A binder for this site on a GntR family transcriptional regulator faces a mixed chemical problem. Exposed leucines offer greasy surface to bury, but they lie among arginines, a glutamate and open backbone groups, all of which need polar partners if they are to give up their water.

The target sequence: MIDYRIDRGSGVPAYVQIIEQTERALRMGTLRVGDKLPTAREVVAATAINPNTVLRAYRDLEQAGLVELRRGLGTFVTRSLARPGSEDDSPLRQEVTGWVARARTAGLERADVLALVTAVLDAHDNEQDSGIPGDRDRKKEEDA

The starting design, a 70-residue helical minibinder: MREEVDRAWGEIESAYFAAMSGRSSREEGEEIFRLLDKYEPYLKRTDPKEAKIWRQMRKALEKFYRERFG

Modelled complex:
Amino acid sequence: MIDYRIDRGSGVPAYVQIIEQTERALRMGTLRVGDKLPTAREVVAATAINPNTVLRAYRDLEQAGLVELRRGLGTFVTRSLARPGSEDDSPLRQEVTGWVARARTAGLERADVLALVTAVLDAHDNEQDSGIPGDRDRKKEEDA
Amino acid sequence: MREEVDRAWGEIESAYFAAMSGRSSREEGEEIFRLLDKYEPYLKRTDPKEAKIWRQMRKALEKFYRERFG
Repeated sequence: MIDYRIDRGSGVPAYVQIIEQTERALRMGTLRVGDKLPTAREVVAATAINPNTVLRAYRDLEQAGLVELRRGLGTFVTRSLARPGSEDDSPLRQEVTGWVARARTAGLERADVLALVTAVLDAHDNEQDSGIPGDRDRKKEEDA
Repeated sequence: MREEVDRAWGEIESAYFAAMSGRSSREEGEEIFRLLDKYEPYLKRTDPKEAKIWRQMRKALEKFYRERFG
């Protein structure tokens, strides 16, 4: 059963946080087709948010084709977002798990880990882009 | 009693979901409020935290039904 956690200080609406956490679980394969989402009552008990906020998030997920309400039974996952290499026991997941443990032991907080991973990704993308002669002015986002 | 409460919550939750989709009626609202009336007092005694959740849902339903049906 997915365990939602709501950050009230983030400025992100609670229903958006539920949607994002659901999509992440679908991408990681920890939430799979046929799995049942917790009831609004259960989510409120864990997070203290309004039950109608939970149900709004679930309705948005249903409109996106990711879940469906089965009347009287609950809300069930209907589509996976999982990708090769991201499932629970994949080698890449195992490598990242070990790396995160070492990063935490070295004193990196969550924000430090995210910043580091983002910087490494950016550097990798930039090296691939700048390896092509004469296309330095071809910017991805700002030219669109 | 626990089974009855769980089943009633399922109906209440499904009814709210249907109402957000424009599929509601005055008769459906009367039944859902009857379920809330039936089980809230028991929960207030036996599980006050859950009773609060049921009151939150009642408020959401009351607002929806007032706006739609007067």

The binder's first helix runs from the target's Arg41 across Leu55 and Leu69. Its second helix reaches the target's Arg71, and its third covers Val44 and Pro51. Each design adds script-chosen swaps to the best sequence so far, called the parent. All structures and outcomes here are computed predictions, not laboratory measurements.

## Design 1

Carrying V5F+M20W+M57Y, the binder is predicted to bind far worse than the parent. The binder's Met20 and Met57 both rest against the target's Leu55, while its Val5 only grazes Arg41. Rigid rings may not fit where flexible methionines did, but the variant has no reliable pose to confirm this.

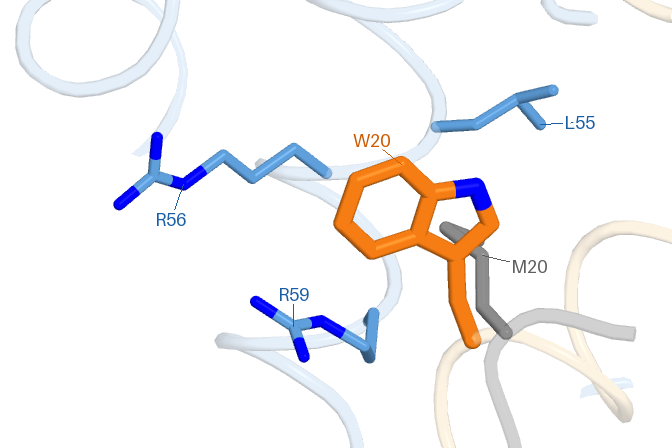
M20W beside target Leu55, Arg56 and Arg59, with the old side chain gray, the new one orange and target residues blue. Each close-up shows one of several predicted models, with close polar atoms joined by dashes; the description keeps to bonds found in a majority of the models.

## Design 2

Predicted engagement of the target by the D6Q+E11Y+F17Y variant wanes sharply, leaving no dependable pose. The swaps remove binder Asp6's salt bridge to Arg41 and the charge of the peripheral Glu11. They also add a hydroxyl to Phe17, which may have little room among the target's Tyr58, Arg59, Glu62 and Leu69.

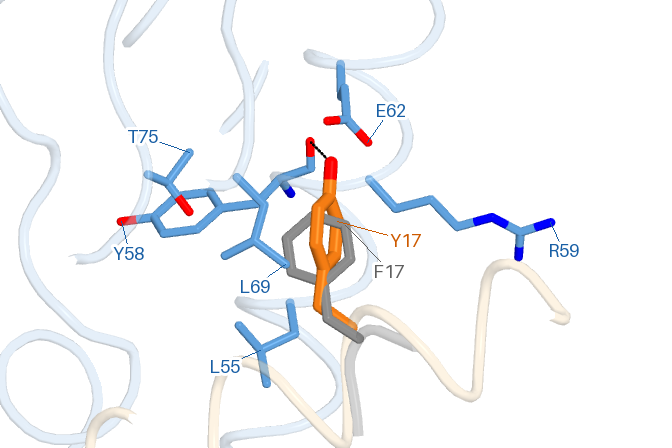
F17Y among target Tyr58, Arg59, Glu62 and Leu69.

## Design 3

With R2Q+I53L+M57K installed, the design is expected to be a far inferior binder. Removing binder Arg2 should ease repulsion from the target's Arg41. However, Ile53 changes shape against target Arg41 and Val44, and Met57 gives way to a charge beside nonpolar Pro51 and Leu55. No convincing complex emerges.

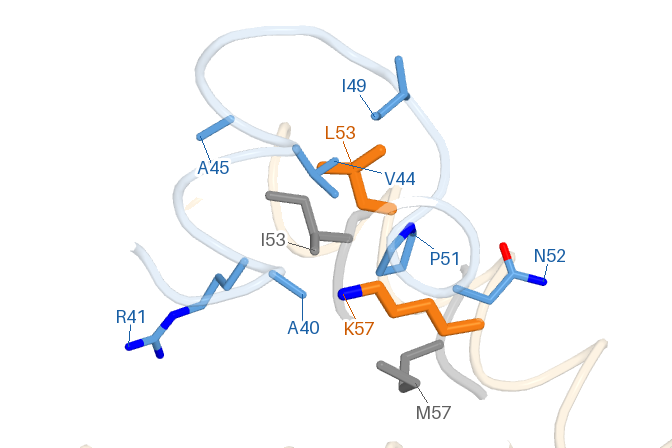
I53L+M57K laid onto the parent's pose, near target Arg41, Val44 and Pro51.

## Design 4

Modelled binding after Y16D+F17Y+Q56I deteriorates greatly. In the parent, Tyr16 covers the target's Asn52 and Leu55, Phe17 meets Leu69, and Gln56 leans on Pro51. An acid beside a leucine could be costly, though the uncertain pose leaves the cause open.

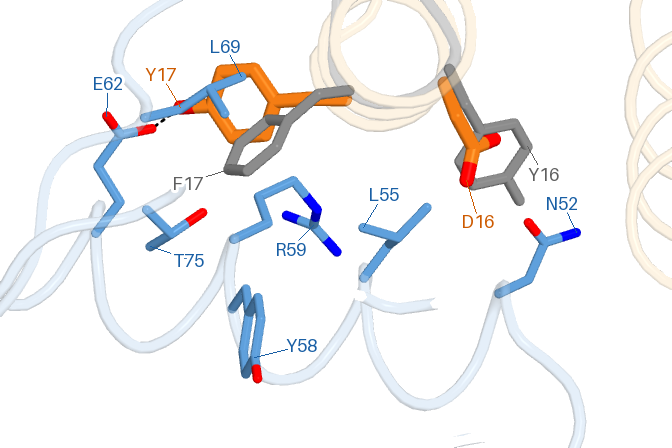
Y16D+F17Y near target Asn52, Leu55, Tyr58 and Leu69.

## Design 5

Carrying E13K+A18W+E28L, the binder is computed to bind much worse, with no settled pose. Binder Glu13 accepts a hydrogen bond from the backbone of target Ala40, which lysine cannot do. Near the target's Arg71, the salt bridge from Glu28 is removed and little Ala18 becomes bulky.

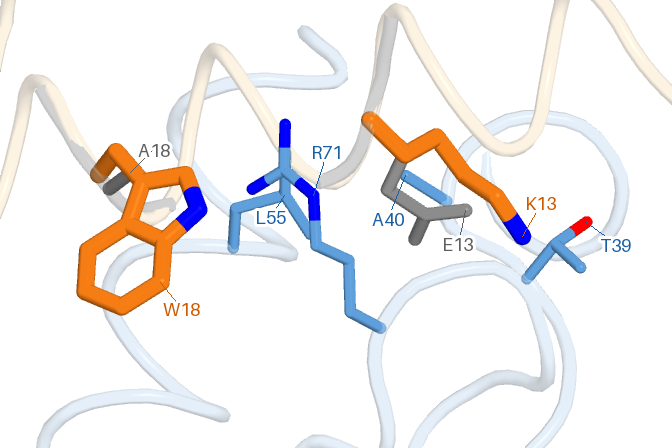
E13K+A18W laid onto the parent's pose, near target Thr39, Ala40 and Arg71.

## Design 6

Engagement by the E13N+F17I+M20Q variant is predicted to fall steeply. All three positions lie on the contact face of the binder's first helix. Asparagine may be too short to reach target Ala40, isoleucine branches close to the backbone, and glutamine offers target Leu55 a more polar cover. Without a trustworthy pose, these remain guesses.

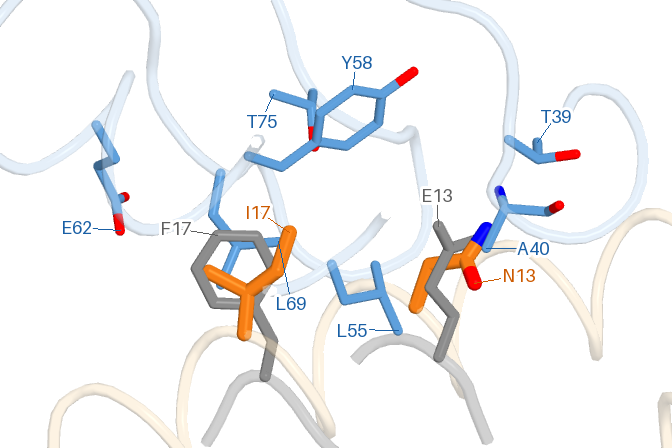
E13N+F17I near target Ala40, Leu55, Tyr58 and Leu69.

## Design 7

With V5I+E13D+G29F installed, the design is predicted to be an inferior binder, and its placement is uncertain. Binder Val5 and Gly29 have little or no contact with the target, so suspicion falls on position 13. Aspartate keeps the charge but is one carbon shorter, suggesting that reach to the target's backbone matters.

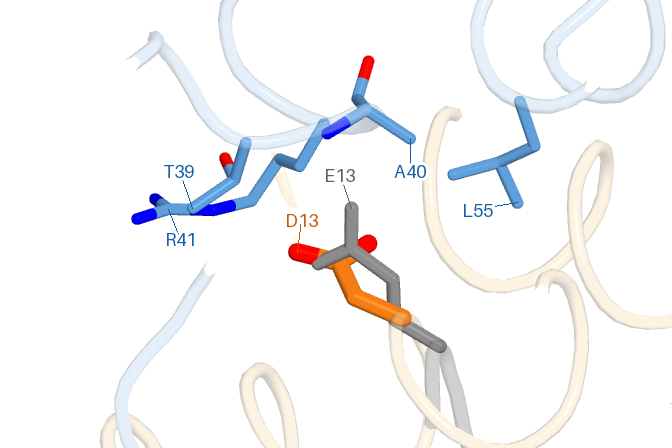
E13D beside target Thr39, Ala40, Arg41 and Leu55.

## Design 8

Predicted binding after W9Y+F17L+S21Y improves greatly, and this becomes the parent. Binder Tyr9 gives up tryptophan's contact with target Ala40, but stays against Thr39 and Arg41 and adds a hydrogen bond to the Arg41 backbone.

Binder Leu17 settles on the target's Leu55 and Leu69, matching aliphatic surfaces. Where Ser21 hardly reached the target, Tyr21 covers Arg59, Glu62 and Leu69, taking over some of Phe17's ground. The binder's Tyr16 and Gln56 also gain hydrogen bonds with Asn52. The swaps arrive together, so none can claim the gain alone.

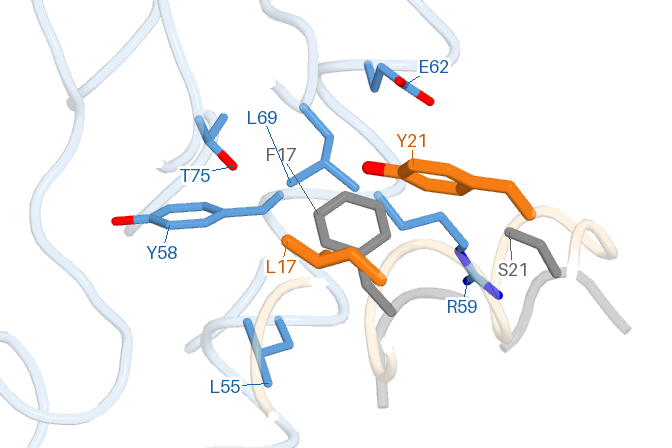
F17L+S21Y against target Leu55, Arg59, Glu62 and Leu69.

## Design 9

Carrying L17M+Y21W+Q56M, the binder is expected to bind far worse than its new parent. Met17 adds contact with target Tyr58, but Trp21 lets go of Leu69 and Met56 lacks the hydrogen bond with Asn52. Packing also slips elsewhere at the target's Pro51, Asn52 and Arg56, suggesting a broadly loosened fit.

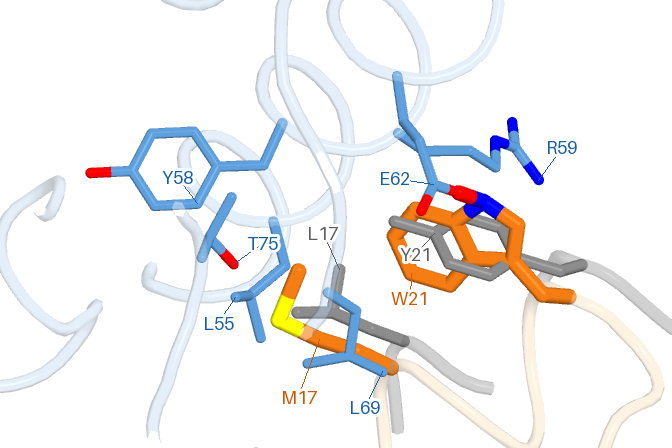
L17M+Y21W near target Tyr58, Arg59, Glu62 and Leu69.

## Design 10

Computed engagement by the R2Y+S14W+Y21D variant wanes. Binder Asp21 forms a salt bridge with Arg59, but it sits near the like-charged Glu62 and lacks tyrosine's packing. Trp14 trades a hydrogen bond to the target's Gly72 backbone for contact with Leu69 and Arg71, while Tyr2 finds no lasting partner. Target Arg71 switches its salt bridge from Glu28 to Glu11. The new contacts apparently do not repay the losses.

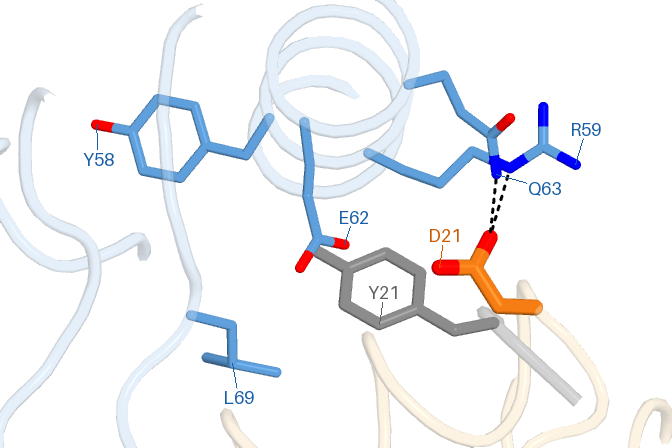
Y21D beside target Arg59, Glu62 and Leu69.

## Design 11

With Y16N+Y21Q+A60N installed, the design is predicted to be a superior binder, and it becomes the parent. Binder Gln21 still lies against Arg59 and now hydrogen bonds to Glu62. A neutral amide plausibly suits a spot between opposite charges.

Binder Asn16 keeps contact with Leu55 but releases Asn52, which Asn60 now meets more fully than alanine did. Elsewhere, the binder's Leu17 gains Tyr58 and Arg59, Ala18 gains Arg71, and Met20 leaves Arg59. The smaller side chains may let the first helix seat better.

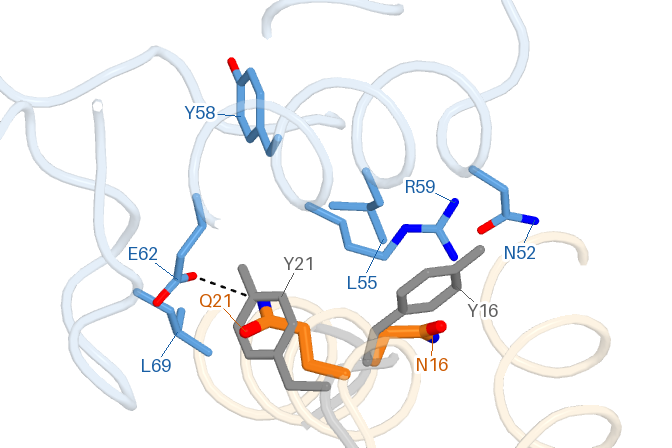
Y16N+Y21Q near target Asn52, Leu55, Arg59 and Glu62.

## Design 12

Modelled binding after N16D+E28A+Q56Y deteriorates sharply, and no clear pose remains. The swaps put an acid beside the target's Leu55, remove the salt bridge to its Arg71, and bring a large ring to Pro51 and Asn52. Any of these could contribute.

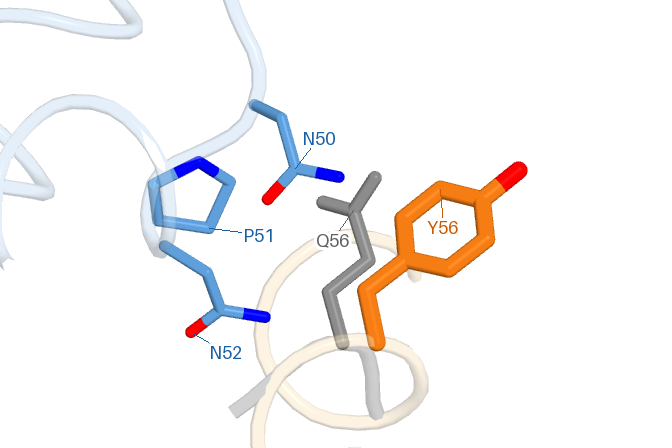
Q56Y laid onto the parent's pose, beside target Asn50, Pro51 and Asn52.

## Design 13

Carrying Y9T+R23W+N60L, the binder is predicted to bind far worse. Thr9 still touches target Arg41 but loses Thr39 and tyrosine's hydrogen bond. In the binder's loop, Arg23 had a salt bridge to Glu62 and a backbone hydrogen bond with Arg71, and tryptophan keeps neither. Leu60 stays on target Asn52. The lost polar links probably outweigh gains elsewhere, including a hydrogen bond from binder Glu13 to the Arg41 backbone.

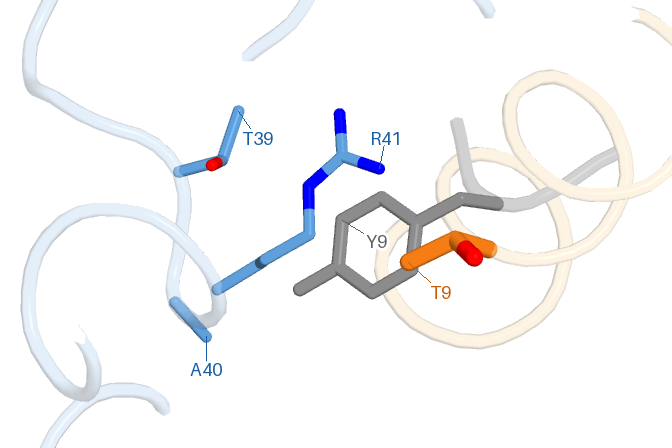
Y9T beside target Thr39, Ala40 and Arg41.

## Design 14

Predicted engagement by the Y9Q+L17M+M57Y variant drops steeply. The binder loses its ring against target Thr39 and Arg41, exchanges the well-surrounded Leu17 for a floppier chain, and adds bulk by target Pro51. The pose is too uncertain to separate these effects.

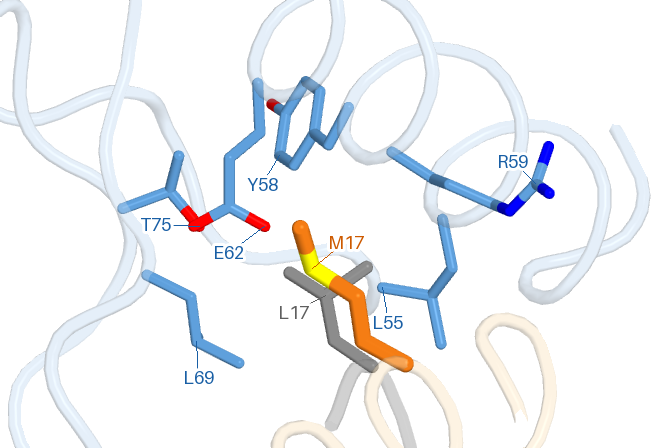
L17M among target Leu55, Tyr58, Arg59 and Leu69.

## Design 15

With Y9P+G10S+Q21L installed, the design is expected to be a much poorer binder, with no credible pose. Proline removes Tyr9's contacts and may distort the first helix. Leucine cannot reproduce Gln21's hydrogen bond to target Glu62, and serine adds a side chain where Gly10 skimmed target Gly72.

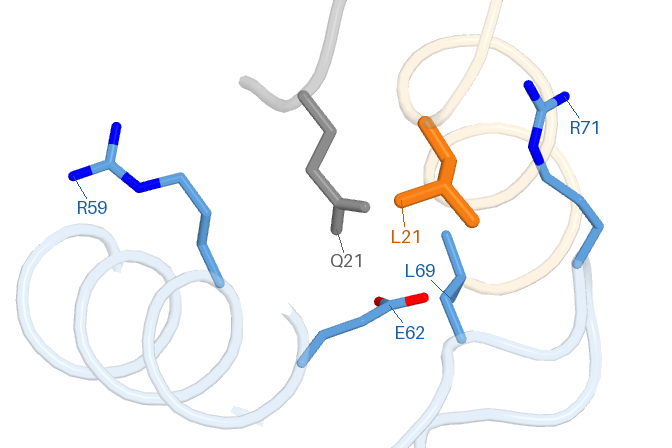
Q21L laid onto the parent's pose, near target Arg59, Glu62 and Leu69.

## Design 16

Computed binding after G10D+E11S+S14G remains comparable, so the parent stays. Binder Asp10 gains contact with Gly72, while position 11 goes from marginal contact to none that lasts. Gly14 gives up serine's packing on target Arg71 and its hydrogen bond to Gly72. Either this edge is tolerant or the gains and losses cancel.

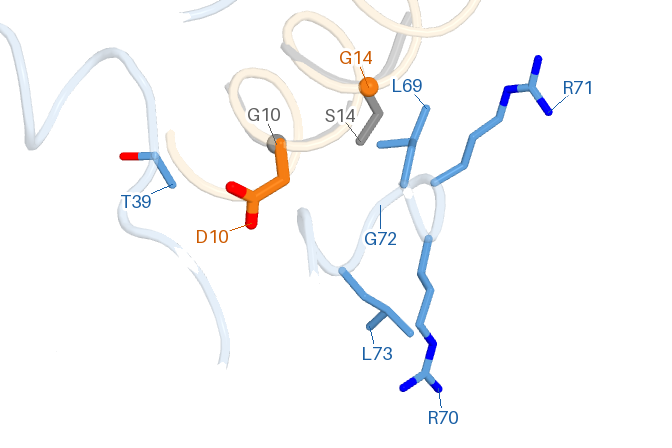
G10D+S14G near target Leu69, Arg71 and Gly72.

## Design 17

Carrying Y9F+E13L+Q21E, the binder is modelled as binding far worse and cannot be placed reliably. Phenylalanine and leucine lack the polar groups that Tyr9 and Glu13 offer the target's backbone at Arg41 and Ala40. Binder Glu21 may also repel the target's Glu62.

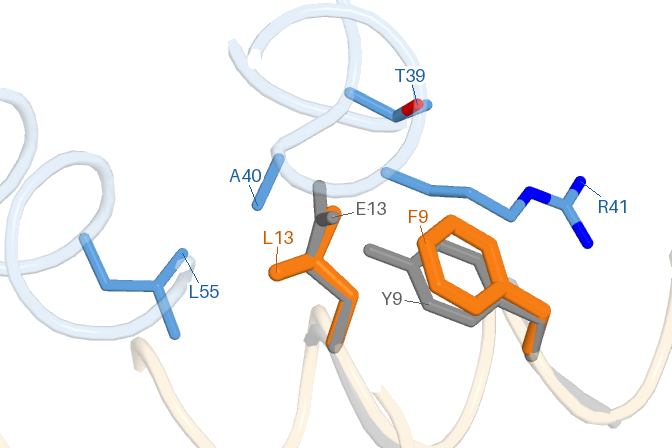
Y9F+E13L laid onto the parent's pose, beside target Thr39, Ala40 and Arg41.

## Design 18

Engagement by the E13Q+Q56M+M57K variant is predicted to wane greatly. Glutamine keeps binder Glu13's length without its charge, possibly weakening the bond to target Ala40. The other swaps alter the cover over target Pro51 and put a charge beside it. There is no firm pose to show which matters more.

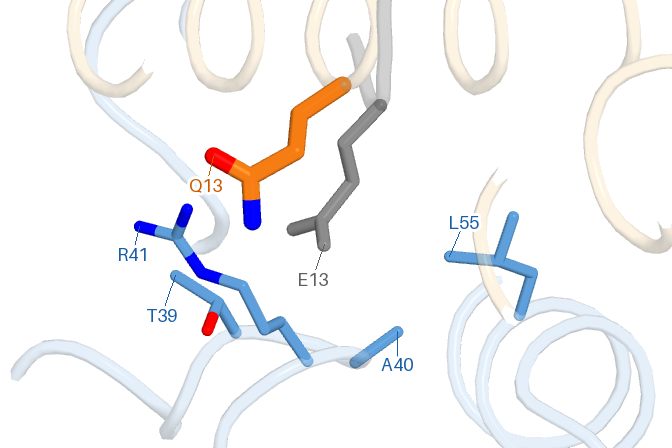
E13Q laid onto the parent's pose, near target Thr39, Ala40 and Leu55.

## Design 19

With Y9E+N16V+E28D installed, the design is predicted to be a far inferior binder, without a well-defined complex. An acid near target Arg41 looks attractive, but it costs the Tyr9 ring. Valine, beside target Leu55, is a weak helix former, and the shorter Asp28 may struggle to reach target Arg71.

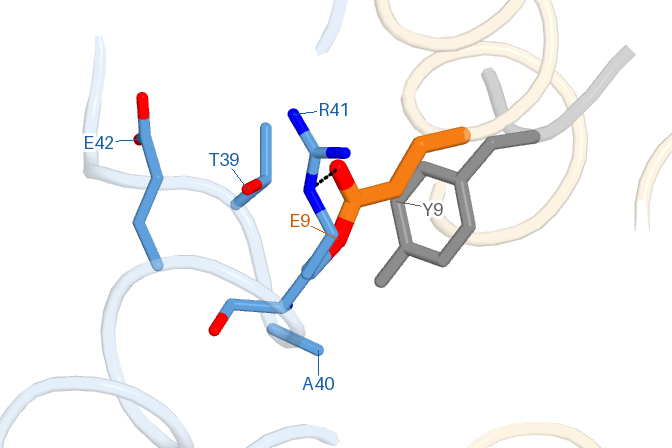
Y9E beside target Thr39, Ala40, Arg41 and Glu42.

## What the target wants

The best design overall is Design 11, which carries W9Y+Y16N+F17L+S21Q+A60N relative to the start and is predicted to bind far better, with a confidently modelled interface.

Its sequence: MREEVDRAYGEIESANLAAMQGRSSREEGEEIFRLLDKYEPYLKRTDPKEAKIWRQMRKNLEKFYRERFG

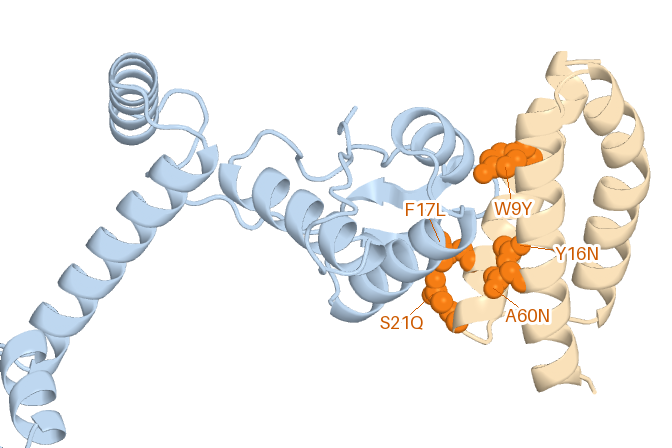
The final complex, with the target pale blue, the binder pale orange and side chains that differ from the start as orange spheres.

Because every design changes several residues, preferences at single positions are inferences. The predictions favor a first helix with a nonpolar center: Leu17 among the target's Leu55, Tyr58, Arg59 and Leu69, and Met20 on Leu55 and Arg56. To one side, they favor binder Tyr9 and Glu13, which combine packing with hydrogen bonds to the target's backbone. To the other, they favor a neutral polar residue at position 21, with glutamine in the best design and a compact Asn16 nearby.

Around this core, the favored binder answers charge with charge: Asp6 and Glu50 pair with target Arg41, Glu28 with Arg71, and Arg23 with Glu62. On its third helix, Ile53 and Met57 provide nonpolar cover for target Pro51, while the amides Gln56 and Asn60 meet Asn52.

The predictions argue against replacing binder Glu13 or Glu28, even conservatively, and against removing the ring or its hydrogen-bonding group at position 9. They also disfavor designs with acids at 16 or 21, tyrosine, isoleucine or methionine at 17, hydrophobic replacements at 56, and lysine or tyrosine at 57. Binder positions 10, 11 and 14 appear to leave some room for small side chains.